# Fitting a Helical Minibinder to a Polymerase Beta Domain

The surface at issue is built around one helix of the target. Greasy side chains run along it, with positively and negatively charged ones among them. Neighboring strands add acidic groups, and the start of another helix and nearby loops complete the site. A binder here must cover the greasy part and also answer the charges.

The target is a bacterial DNA polymerase beta domain protein region, and the binder is a 69-residue minibinder. Structures and outcomes alike are computed: each effect is inferred from how a predictive model judges the interface, and nothing here has been measured.

Target sequence: MAERKSTNKLSATKAKQDSLETMLQSLKESLPELQARYGVKSLGIFSSYVHGQQKKGSDLDLLVEFNEQAPVTLVGFVRLERELGKVVGRKVDLVERDTLKPVIGKRILEELIPV

Starting design: NDEKDRVIKKISKLVDQYENDGDASPEVISYISKLKILAQLLMKSSDDEKIIKKIDPIYEKLIKALRKQ

In silico complex, binder last:
């Protein structure tokens, strides 16, 4: 128990990578419930956290794709965004795959870390 | 409230992305235009529930239209 507090050395410069791995694990653990509740087909991390460039704001950029038959409402979408923020412990900027234009979508998919 | 603000913000992003897009289908442009008006009403209204109930079916139709592209 106390040994976990001694890992505070990970709070130094390397905390960025461990923080991403911790957020990814939390997302993976939550994903089955979110898939069932919101009709989530897939979820991925992109942008600054993928490249270790998160310095300002520290929002986590997430890309979501919903099952084709999922009844996606805008209220449901923003509630999912809030829940994801609670899962990862920071502000989430949720983007829906189907609303992206092709060029931007291709760029995001090329760097995506799948949950 | 926070949920209302998040809804308005997401609509604003969609409008910015598609309003002047020459490649978007007429169907997509029509839904975007309706959502823009409803978001403007939502910003000025105290009766959020009634306006959001009009937004949700239009948003669903927009997503279905975008999936066809």
């Amino acid at each position: 128990m106390a040994e976990r507090k001694s890992t505070n050395k990970l709070s130094a410069t390397k905390a960025k990578q461990d923080s991403l791995e911790t957020m990814l694990q939390s997302l993976k653990e939550s994903l089955p419930e979110l898939q069932a509740r919101y009709g989530v087909k897939s979820l991925g991390i992109f942008s600054s956290y993928v490249h270790g460039q998160q310095k300002k704001g520290s929002d986590l950029d997430l890309l979501v794709e919903f099952n084709e038959q999922a009844p996606v409402t805008l209220v449901g979408f923003v509630r999912l965004e809030r829940e994801l923020g609670k899962v990862v412990g920071r502000k989430v900027d949720l983007v829906e795959r189907d609303t992206l234009k092709p060029v931007i979508g291709k760029r995001i998919l090329e760097e995506l870390i799948p949950v | 409230n926070d949920e209302k603000d998040r809804v308005i913000k997401k609509i604003s992003k969609l409008v910015d992305q598609y309003e002047n897009d020459g490649d978007a289908s007429p169907e997509v442009i029509s839904y975007i235009s309706k959502l823009k008006i409803l978001a403007q009403l939502l910003m000025k209204s105290s009766d959020d529930e009634k306006i959001i109930k009009k937004i949700d079916p239009i948003y669903e139709k927009l997503i279905k239209a975008l999936r066809k592209q």

The binder uses its first and third helices. On helix 1, Val7, Lys10 and Ile11 lie against the target's Leu74, while Asp2, Glu3, Arg6, Lys10 and Lys13 form salt bridges with charged target residues. Farther along, Leu14, Gln17 and Tyr18 reach the target's Thr99. On helix 3, Ile55, Asp56 and Tyr59 meet the stretch around the target's Thr73 and Leu74, and Leu66 and Arg67 reach Thr99 and Asp98.

## Step 1: D2L/I11F

When D2L/I11F is applied, contact with the target should weaken markedly, by prediction. The starting design remains the best design so far.

Both residues are on helix 1. Asp2 forms a salt bridge with the target's Arg82, and Leu2 has no lasting contact to replace it. Phe11 still touches the target's Leu74, as Ile11 did, but the binder's Lys10 loses its own contact there. An uncharged leucine cannot pair with arginine, which probably costs something, though the contacts alone do not explain so large a drop.

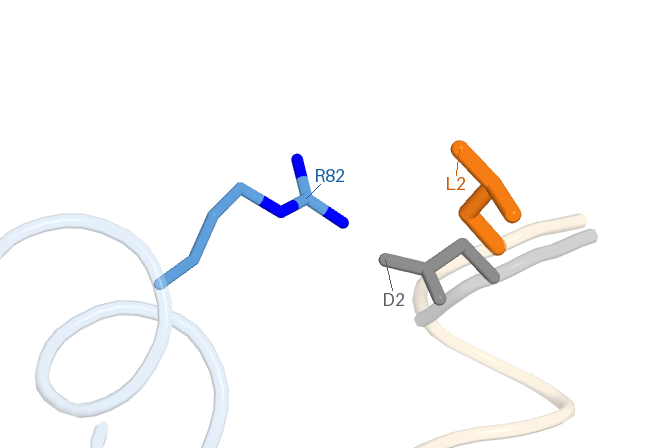
Close-up of D2L beside the target's Arg82, with the old side chain gray, the new one orange and the target blue. Dashes in these pictures mark polar contacts in a single prediction; the description keeps to bonds found in a majority of the models.

## Step 2: E60V

Scoring of E60V against the target places it above the best design so far, a predicted gain that is carried forward.

Position 60 is on helix 3. Glu60 makes only marginal contact with the target's Val72, whereas Val60 rests against the target's Thr73. The binder's Asp56 also gains a hydrogen bond to the backbone of the target's Val75. A likely reason is that a compact, greasy side chain suits this spot better than a charged one with no partner.

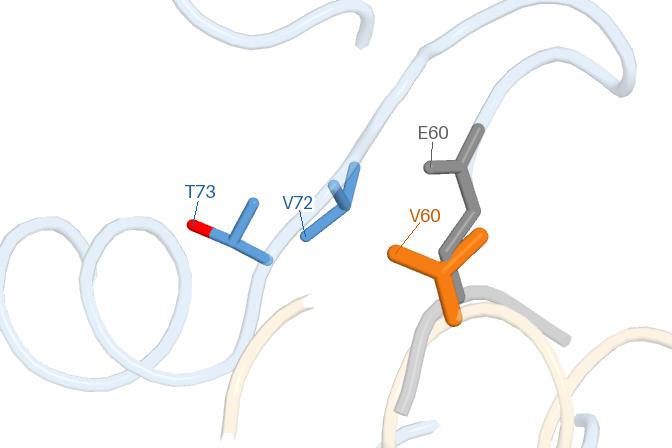
Close-up of E60V, with the target's Val72 and Thr73.

## Step 3: E3L/D56N

E3L/D56N leaves the binder a weaker binder, according to the prediction, so the E60V design stays in place.

Glu3, on helix 1, lies along the target's Arg79 and forms a salt bridge with it. Leu3 gives that up and touches the target's Val78 instead. On helix 3, Asn56 keeps Asp56's hydrogen bonds to the backbone of the target's Leu74 and Val75, along with its contact with Thr73. The lost charge pairing at position 3 is the more visible change, but the two substitutions are not separated here.

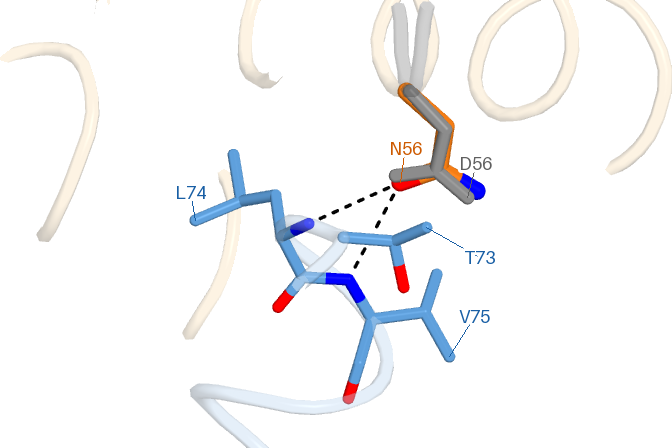
Close-up of D56N, with the target's Thr73, Leu74 and Val75.

## Step 4: K10F

Entry note: the K10F variant of this binder is predicted to bind the target less tightly than the best design so far. It is set aside.

Lys10 sits mid-interface on helix 1. It lies against the target's Leu74 and Phe77, forms salt bridges with Glu81 and Asp93, and hydrogen-bonds to the backbone of Leu94. Phe10 keeps the two greasy contacts and loses all the polar ones. The plausible reason is that a nonpolar ring offers nothing to the two acidic target residues.

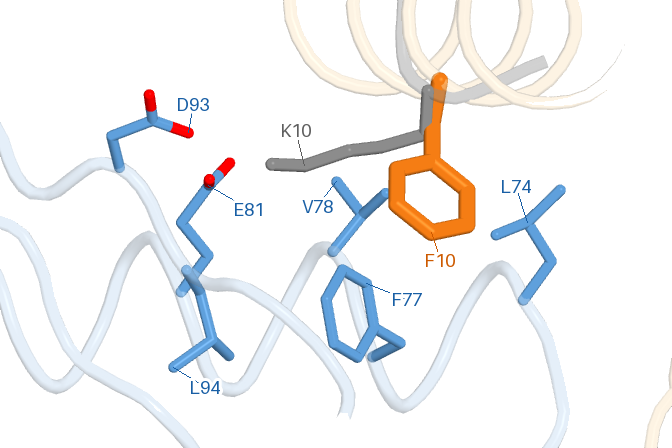
Close-up of K10F, with the target's Leu74, Phe77, Val78, Glu81, Asp93 and Leu94.

## Step 5: V7M/V60P

When V7M/V60P is applied, contact with the target should strengthen, by prediction. The pair is carried forward.

On helix 1, Val7 touches the target's Leu74 and Val78, and the longer Met7 reaches Val75 as well. On helix 3, Pro60 gives up Val60's contact with Thr73 and only grazes Val72. Nearby, the binder's Tyr59 gains a hydrogen bond to the target's Glu96, and Ile63 now meets Glu96 and Asp98. Asp56 loses its hydrogen bonds to the backbone of Leu74 and Val75. Methionine's extra reach may help, but the share owed to each substitution is unknown.

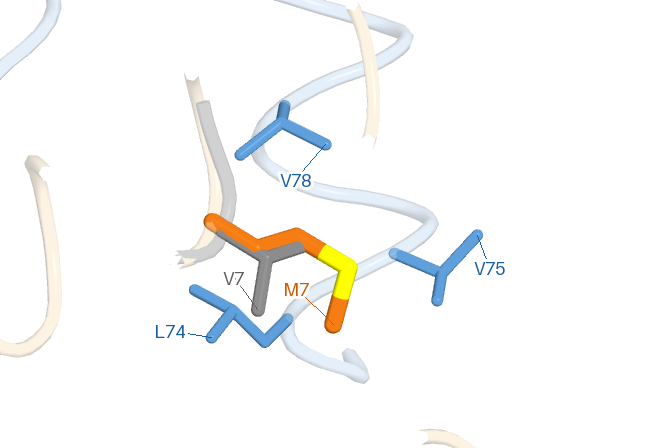
Close-up of V7M, with the target's Leu74, Val75 and Val78.

## Step 6: D2Y/K13R

Scoring of D2Y/K13R against the target places it level with the best design so far, as predicted, and the best design is unchanged.

Tyr2 loses Asp2's salt bridge with the target's Arg82 but lies against that same residue. Arg13 keeps the salt bridge that Lys13 makes with the target's Asp93, as expected when one positive charge replaces another. Elsewhere, hydrogen bonds from the binder's Gln17 and Tyr59 disappear, while Arg6 gains a salt bridge with Asp93. An aromatic ring against arginine may make up for the lost charge pair.

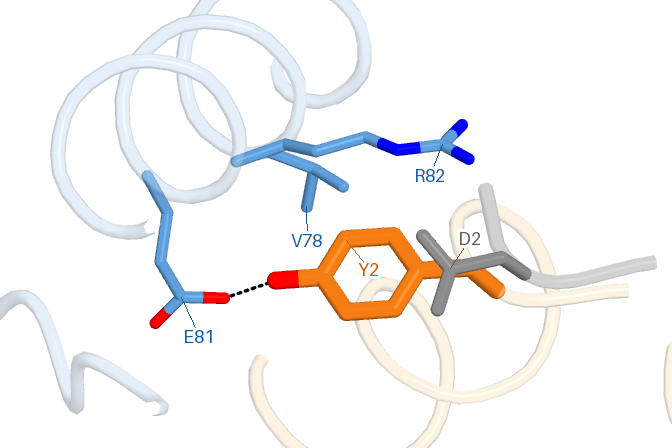
Close-up of D2Y, with the target's Val78, Glu81 and Arg82.

## Step 7: M7F/L66P

M7F/L66P leaves the binder a much weaker binder in the model's prediction, and the best design so far keeps Met7 and Leu66.

Phe7 still touches the target's Leu74 and Val75 but no longer Val78. On helix 3, Leu66 rests against the target's Thr99, and Pro66 has no lasting contact. The binder's Glu3 also draws away from Arg79, and Gln17 loses its backbone hydrogen bond to Lys101. Proline is smaller than leucine and probably leaves a space at Thr99, though this pair cannot show which substitution does more harm.

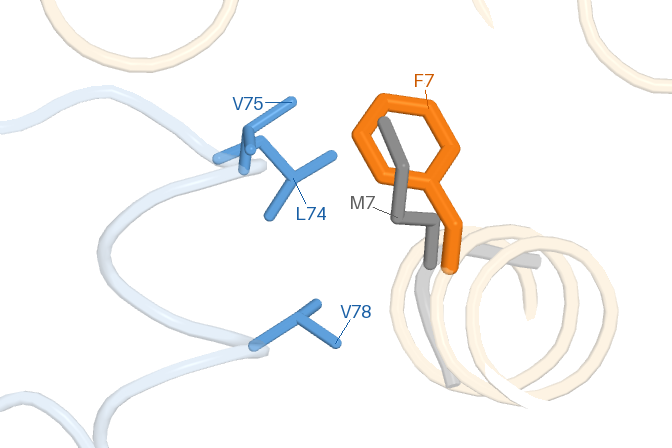
Close-up of M7F, with the target's Leu74, Val75 and Val78.

## Step 8: K10F/D56N

Entry note: the K10F/D56N variant of this binder is predicted to bind the target less tightly than the best design so far, which is retained.

Phe10 again keeps the target's Leu74 and Phe77 while losing the salt bridges with Glu81 and Asp93 and the hydrogen bond to Leu94's backbone. Asn56 makes more contact than Asp56 does in this design, with hydrogen bonds to Thr73 and to the backbone of Leu74 and Val75. Those additions evidently do not offset the rest. The missing positive charge at position 10 is the likelier cause, in line with K10F alone.

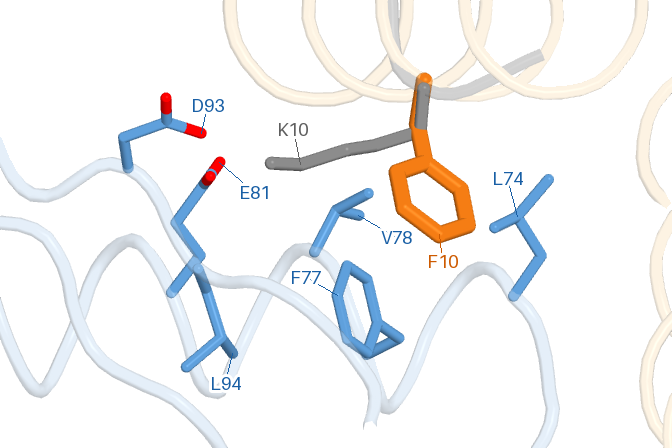
Close-up of K10F, paired here with D56N, showing the target's Leu74, Phe77, Val78, Glu81, Asp93 and Leu94.

## Step 9: D56N

When D56N is applied, contact with the target should persist unchanged in strength, by prediction. The best design so far stands.

Asp56 has only slight contact with the target's Thr73 and Val75. Asn56 settles against both and hydrogen-bonds to the backbone of Val75. Asparagine is nearly the same size as aspartate and still polar, which may be why the swap is tolerated. The added contacts bring no predicted gain.

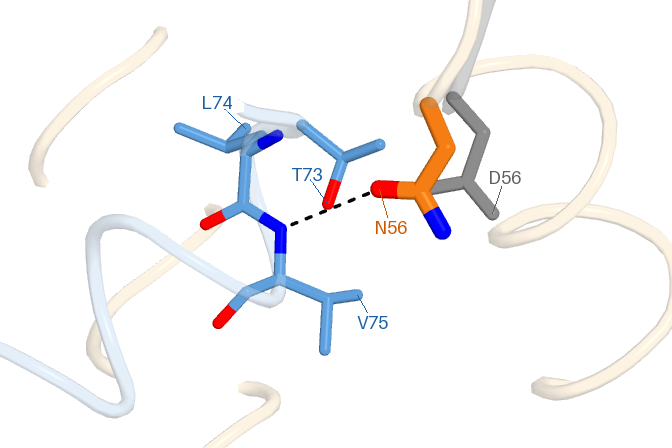
Close-up of D56N alone, with the target's Thr73, Leu74 and Val75.

## Step 10: L66V

Scoring of L66V against the target places it below the best design so far, a predicted loss, and Leu66 is kept.

Here position 66 changes alone. Leu66 rests against the target's Thr99. Val66 loses that contact and has only a faint one with Asp98. The shorter side chain probably cannot fill the space that leucine occupies.

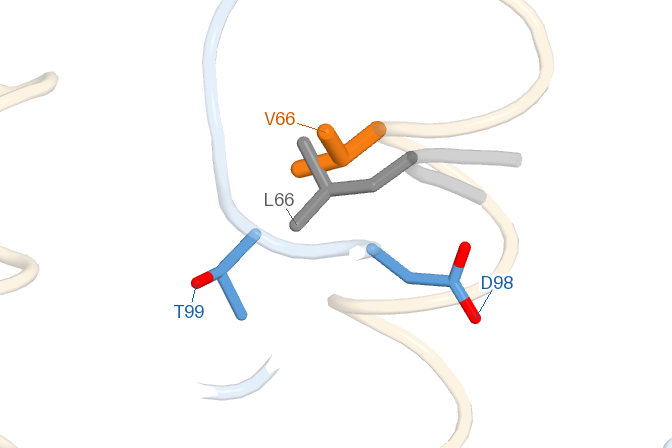
Close-up of L66V, with the target's Asp98 and Thr99.

## Step 11: D2Y/D56N

D2Y/D56N leaves the binder an equally good binder, as far as the prediction can tell, and the best design so far is not replaced.

Tyr2 again trades the salt bridge with the target's Arg82 for contact along that residue, and adds a hydrogen bond to Glu81. Asn56 contacts Thr73 and Val75 as it does alone. Both positions seem to accept a polar replacement that still engages the target, which is consistent with the level result.

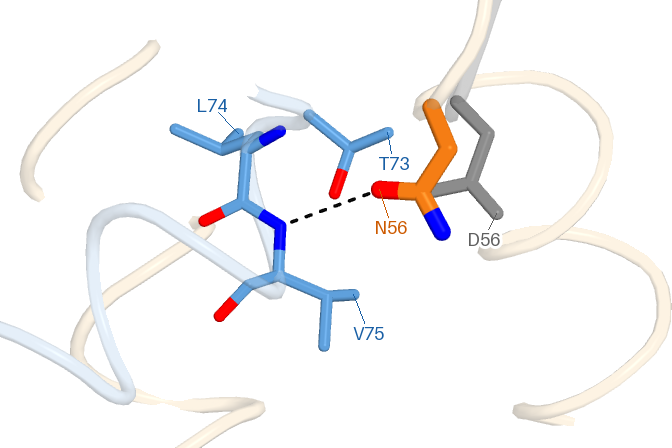
Close-up of D56N, paired here with D2Y, showing the target's Thr73, Leu74 and Val75.

## Step 12: K10R/L14N

Entry note: the K10R/L14N variant of this binder is predicted to bind the target less tightly than the best design so far. Neither substitution is kept.

Arg10 still touches the target's Leu74 and Phe77, yet loses Lys10's salt bridges and its hydrogen bond, despite carrying the same charge. Leu14, also on helix 1, rests against Thr99, and Asn14 has no lasting contact. Asparagine is shorter and more polar than leucine, a poor match for that role, but the pair leaves the blame undivided.

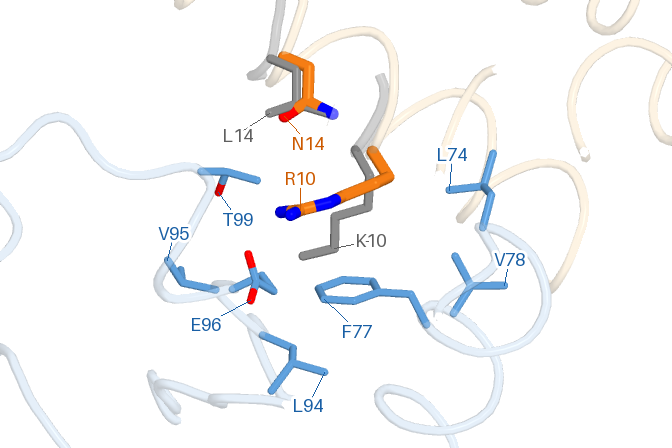
Close-up of K10R and L14N, with the target's Leu74, Phe77, Val78, Leu94, Val95, Glu96 and Thr99.

## Step 13: D56K

When D56K is applied, contact with the target should weaken severely, by prediction, and Asp56 remains.

Lys56 loses even the slight contact that Asp56 has with the target's Thr73 and Val75. The binder's Glu3 and Ile63 also lose contacts, with Arg79 and Asp98. Lysine is longer than aspartate and opposite in charge, so it is probably a poor fit where the similarly sized asparagine is accepted.

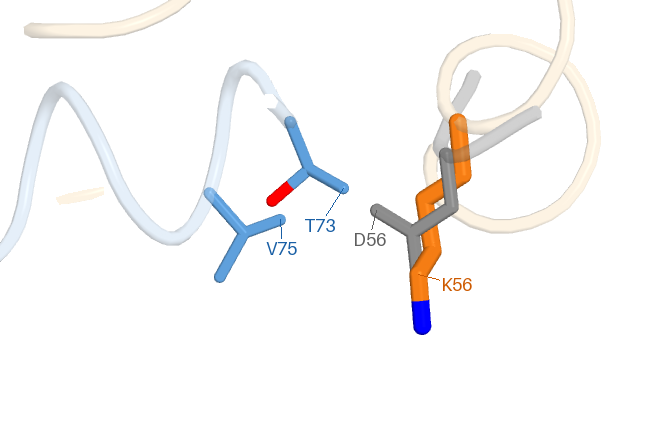
Close-up of D56K, with the target's Thr73 and Val75.

## Step 14: K10H/Q17A

Scoring of K10H/Q17A against the target places it level with the best design so far, again a prediction, and the best design does not change.

His10 keeps the target's Leu74 and Phe77 but loses the salt bridges and the hydrogen bond to Leu94's backbone. Ala17 loses the side-chain hydrogen bond to Thr99's backbone, while the bond from its own backbone to Lys101 survives. The contacts do not explain why these losses cost so little. Histidine is at least polar, unlike phenylalanine.

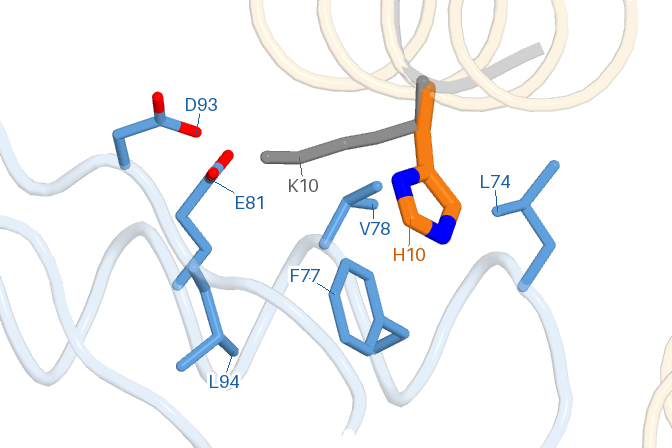
Close-up of K10H, with the target's Leu74, Phe77, Val78, Glu81, Asp93 and Leu94.

## Step 15: S46K

S46K leaves the binder an equally good binder, by prediction, and the best design so far carries on unaltered.

Position 46 is in a loop away from the interface. Neither Ser46 nor Lys46 has a lasting contact with the target, so the added charge probably has nothing nearby to help or hinder.

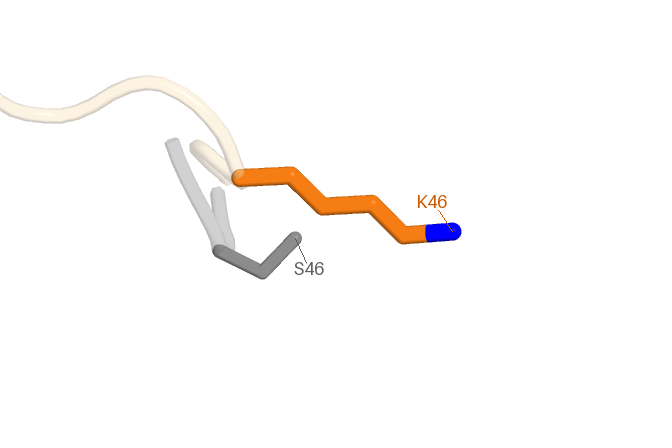
Close-up of S46K, where no target residue is close enough to be drawn.

## Step 16: I11R/Q17R

Entry note: the I11R/Q17R variant of this binder is predicted to bind the target far less tightly than the best design so far, and it is not adopted.

Ile11 touches the target's Leu74, and Arg11 does not. The binder's Ile55 loses Leu74 as well. Arg17 keeps Gln17's hydrogen bonds and adds one to Thr99. Suspicion therefore falls on position 11, where a charged side chain replaces a greasy one, although the pair was not split.

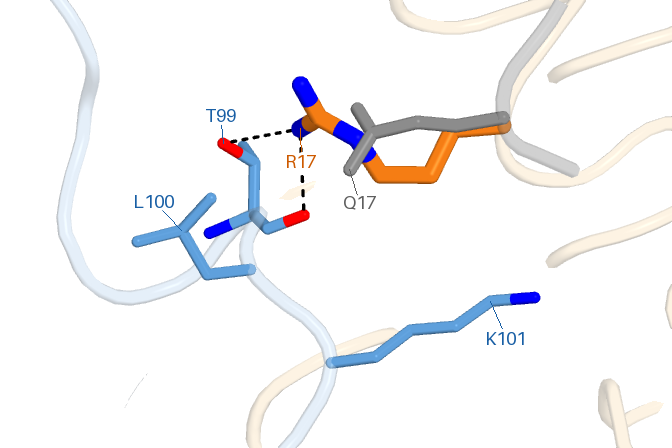
Close-up of Q17R, with the target's Thr99, Leu100 and Lys101.

## The Overall Best Design

The best design overall is the one reached with V7M/V60P. It differs from the start at two positions, with Met7 for Val7 and Pro60 for Glu60, and is predicted to bind better than the starting design.

Final design: NDEKDRMIKKISKLVDQYENDGDASPEVISYISKLKILAQLLMKSSDDEKIIKKIDPIYPKLIKALRKQ

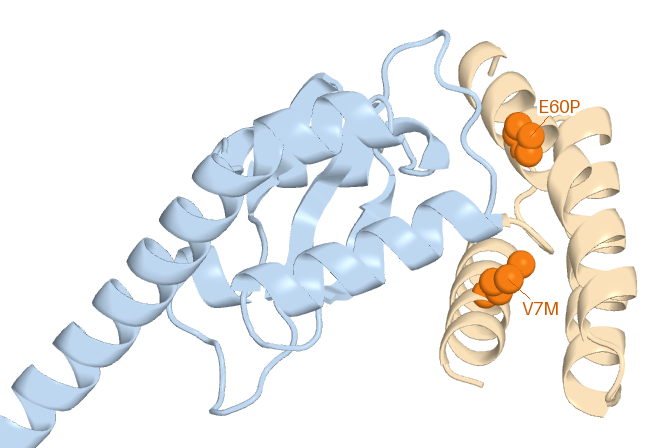
The whole final complex, with the target pale blue, the binder pale orange and the side chains that differ from the start shown as orange spheres.

## What This Target Wants from a Binder

The predictions favor a greasy strip on helix 1 facing the target's Leu74, Val75 and Val78. Met7 and Ile11 supply it. Both replacements tried at position 11 came in pairs that fell far, so isoleucine is the safer choice there.

Around that strip, charges should be matched. Lysine at position 10 suits the target's Glu81 and Asp93; phenylalanine is disfavored, while histidine passed only alongside Q17A. Position 13 seems to need a positive charge for Asp93. Glu3 suits Arg79, though its replacement was tested only in a pair. Position 2 can meet Arg82 with aspartate or tyrosine.

Near the target's Thr99, the predictions favor leucine at position 66, with valine too short. Leu14 probably belongs there too, on less certain evidence. At position 56, aspartate and asparagine both serve and lysine should be avoided. At position 60, valine is preferred to glutamate, and proline did well together with Met7. Position 46, out of contact, appears free to vary.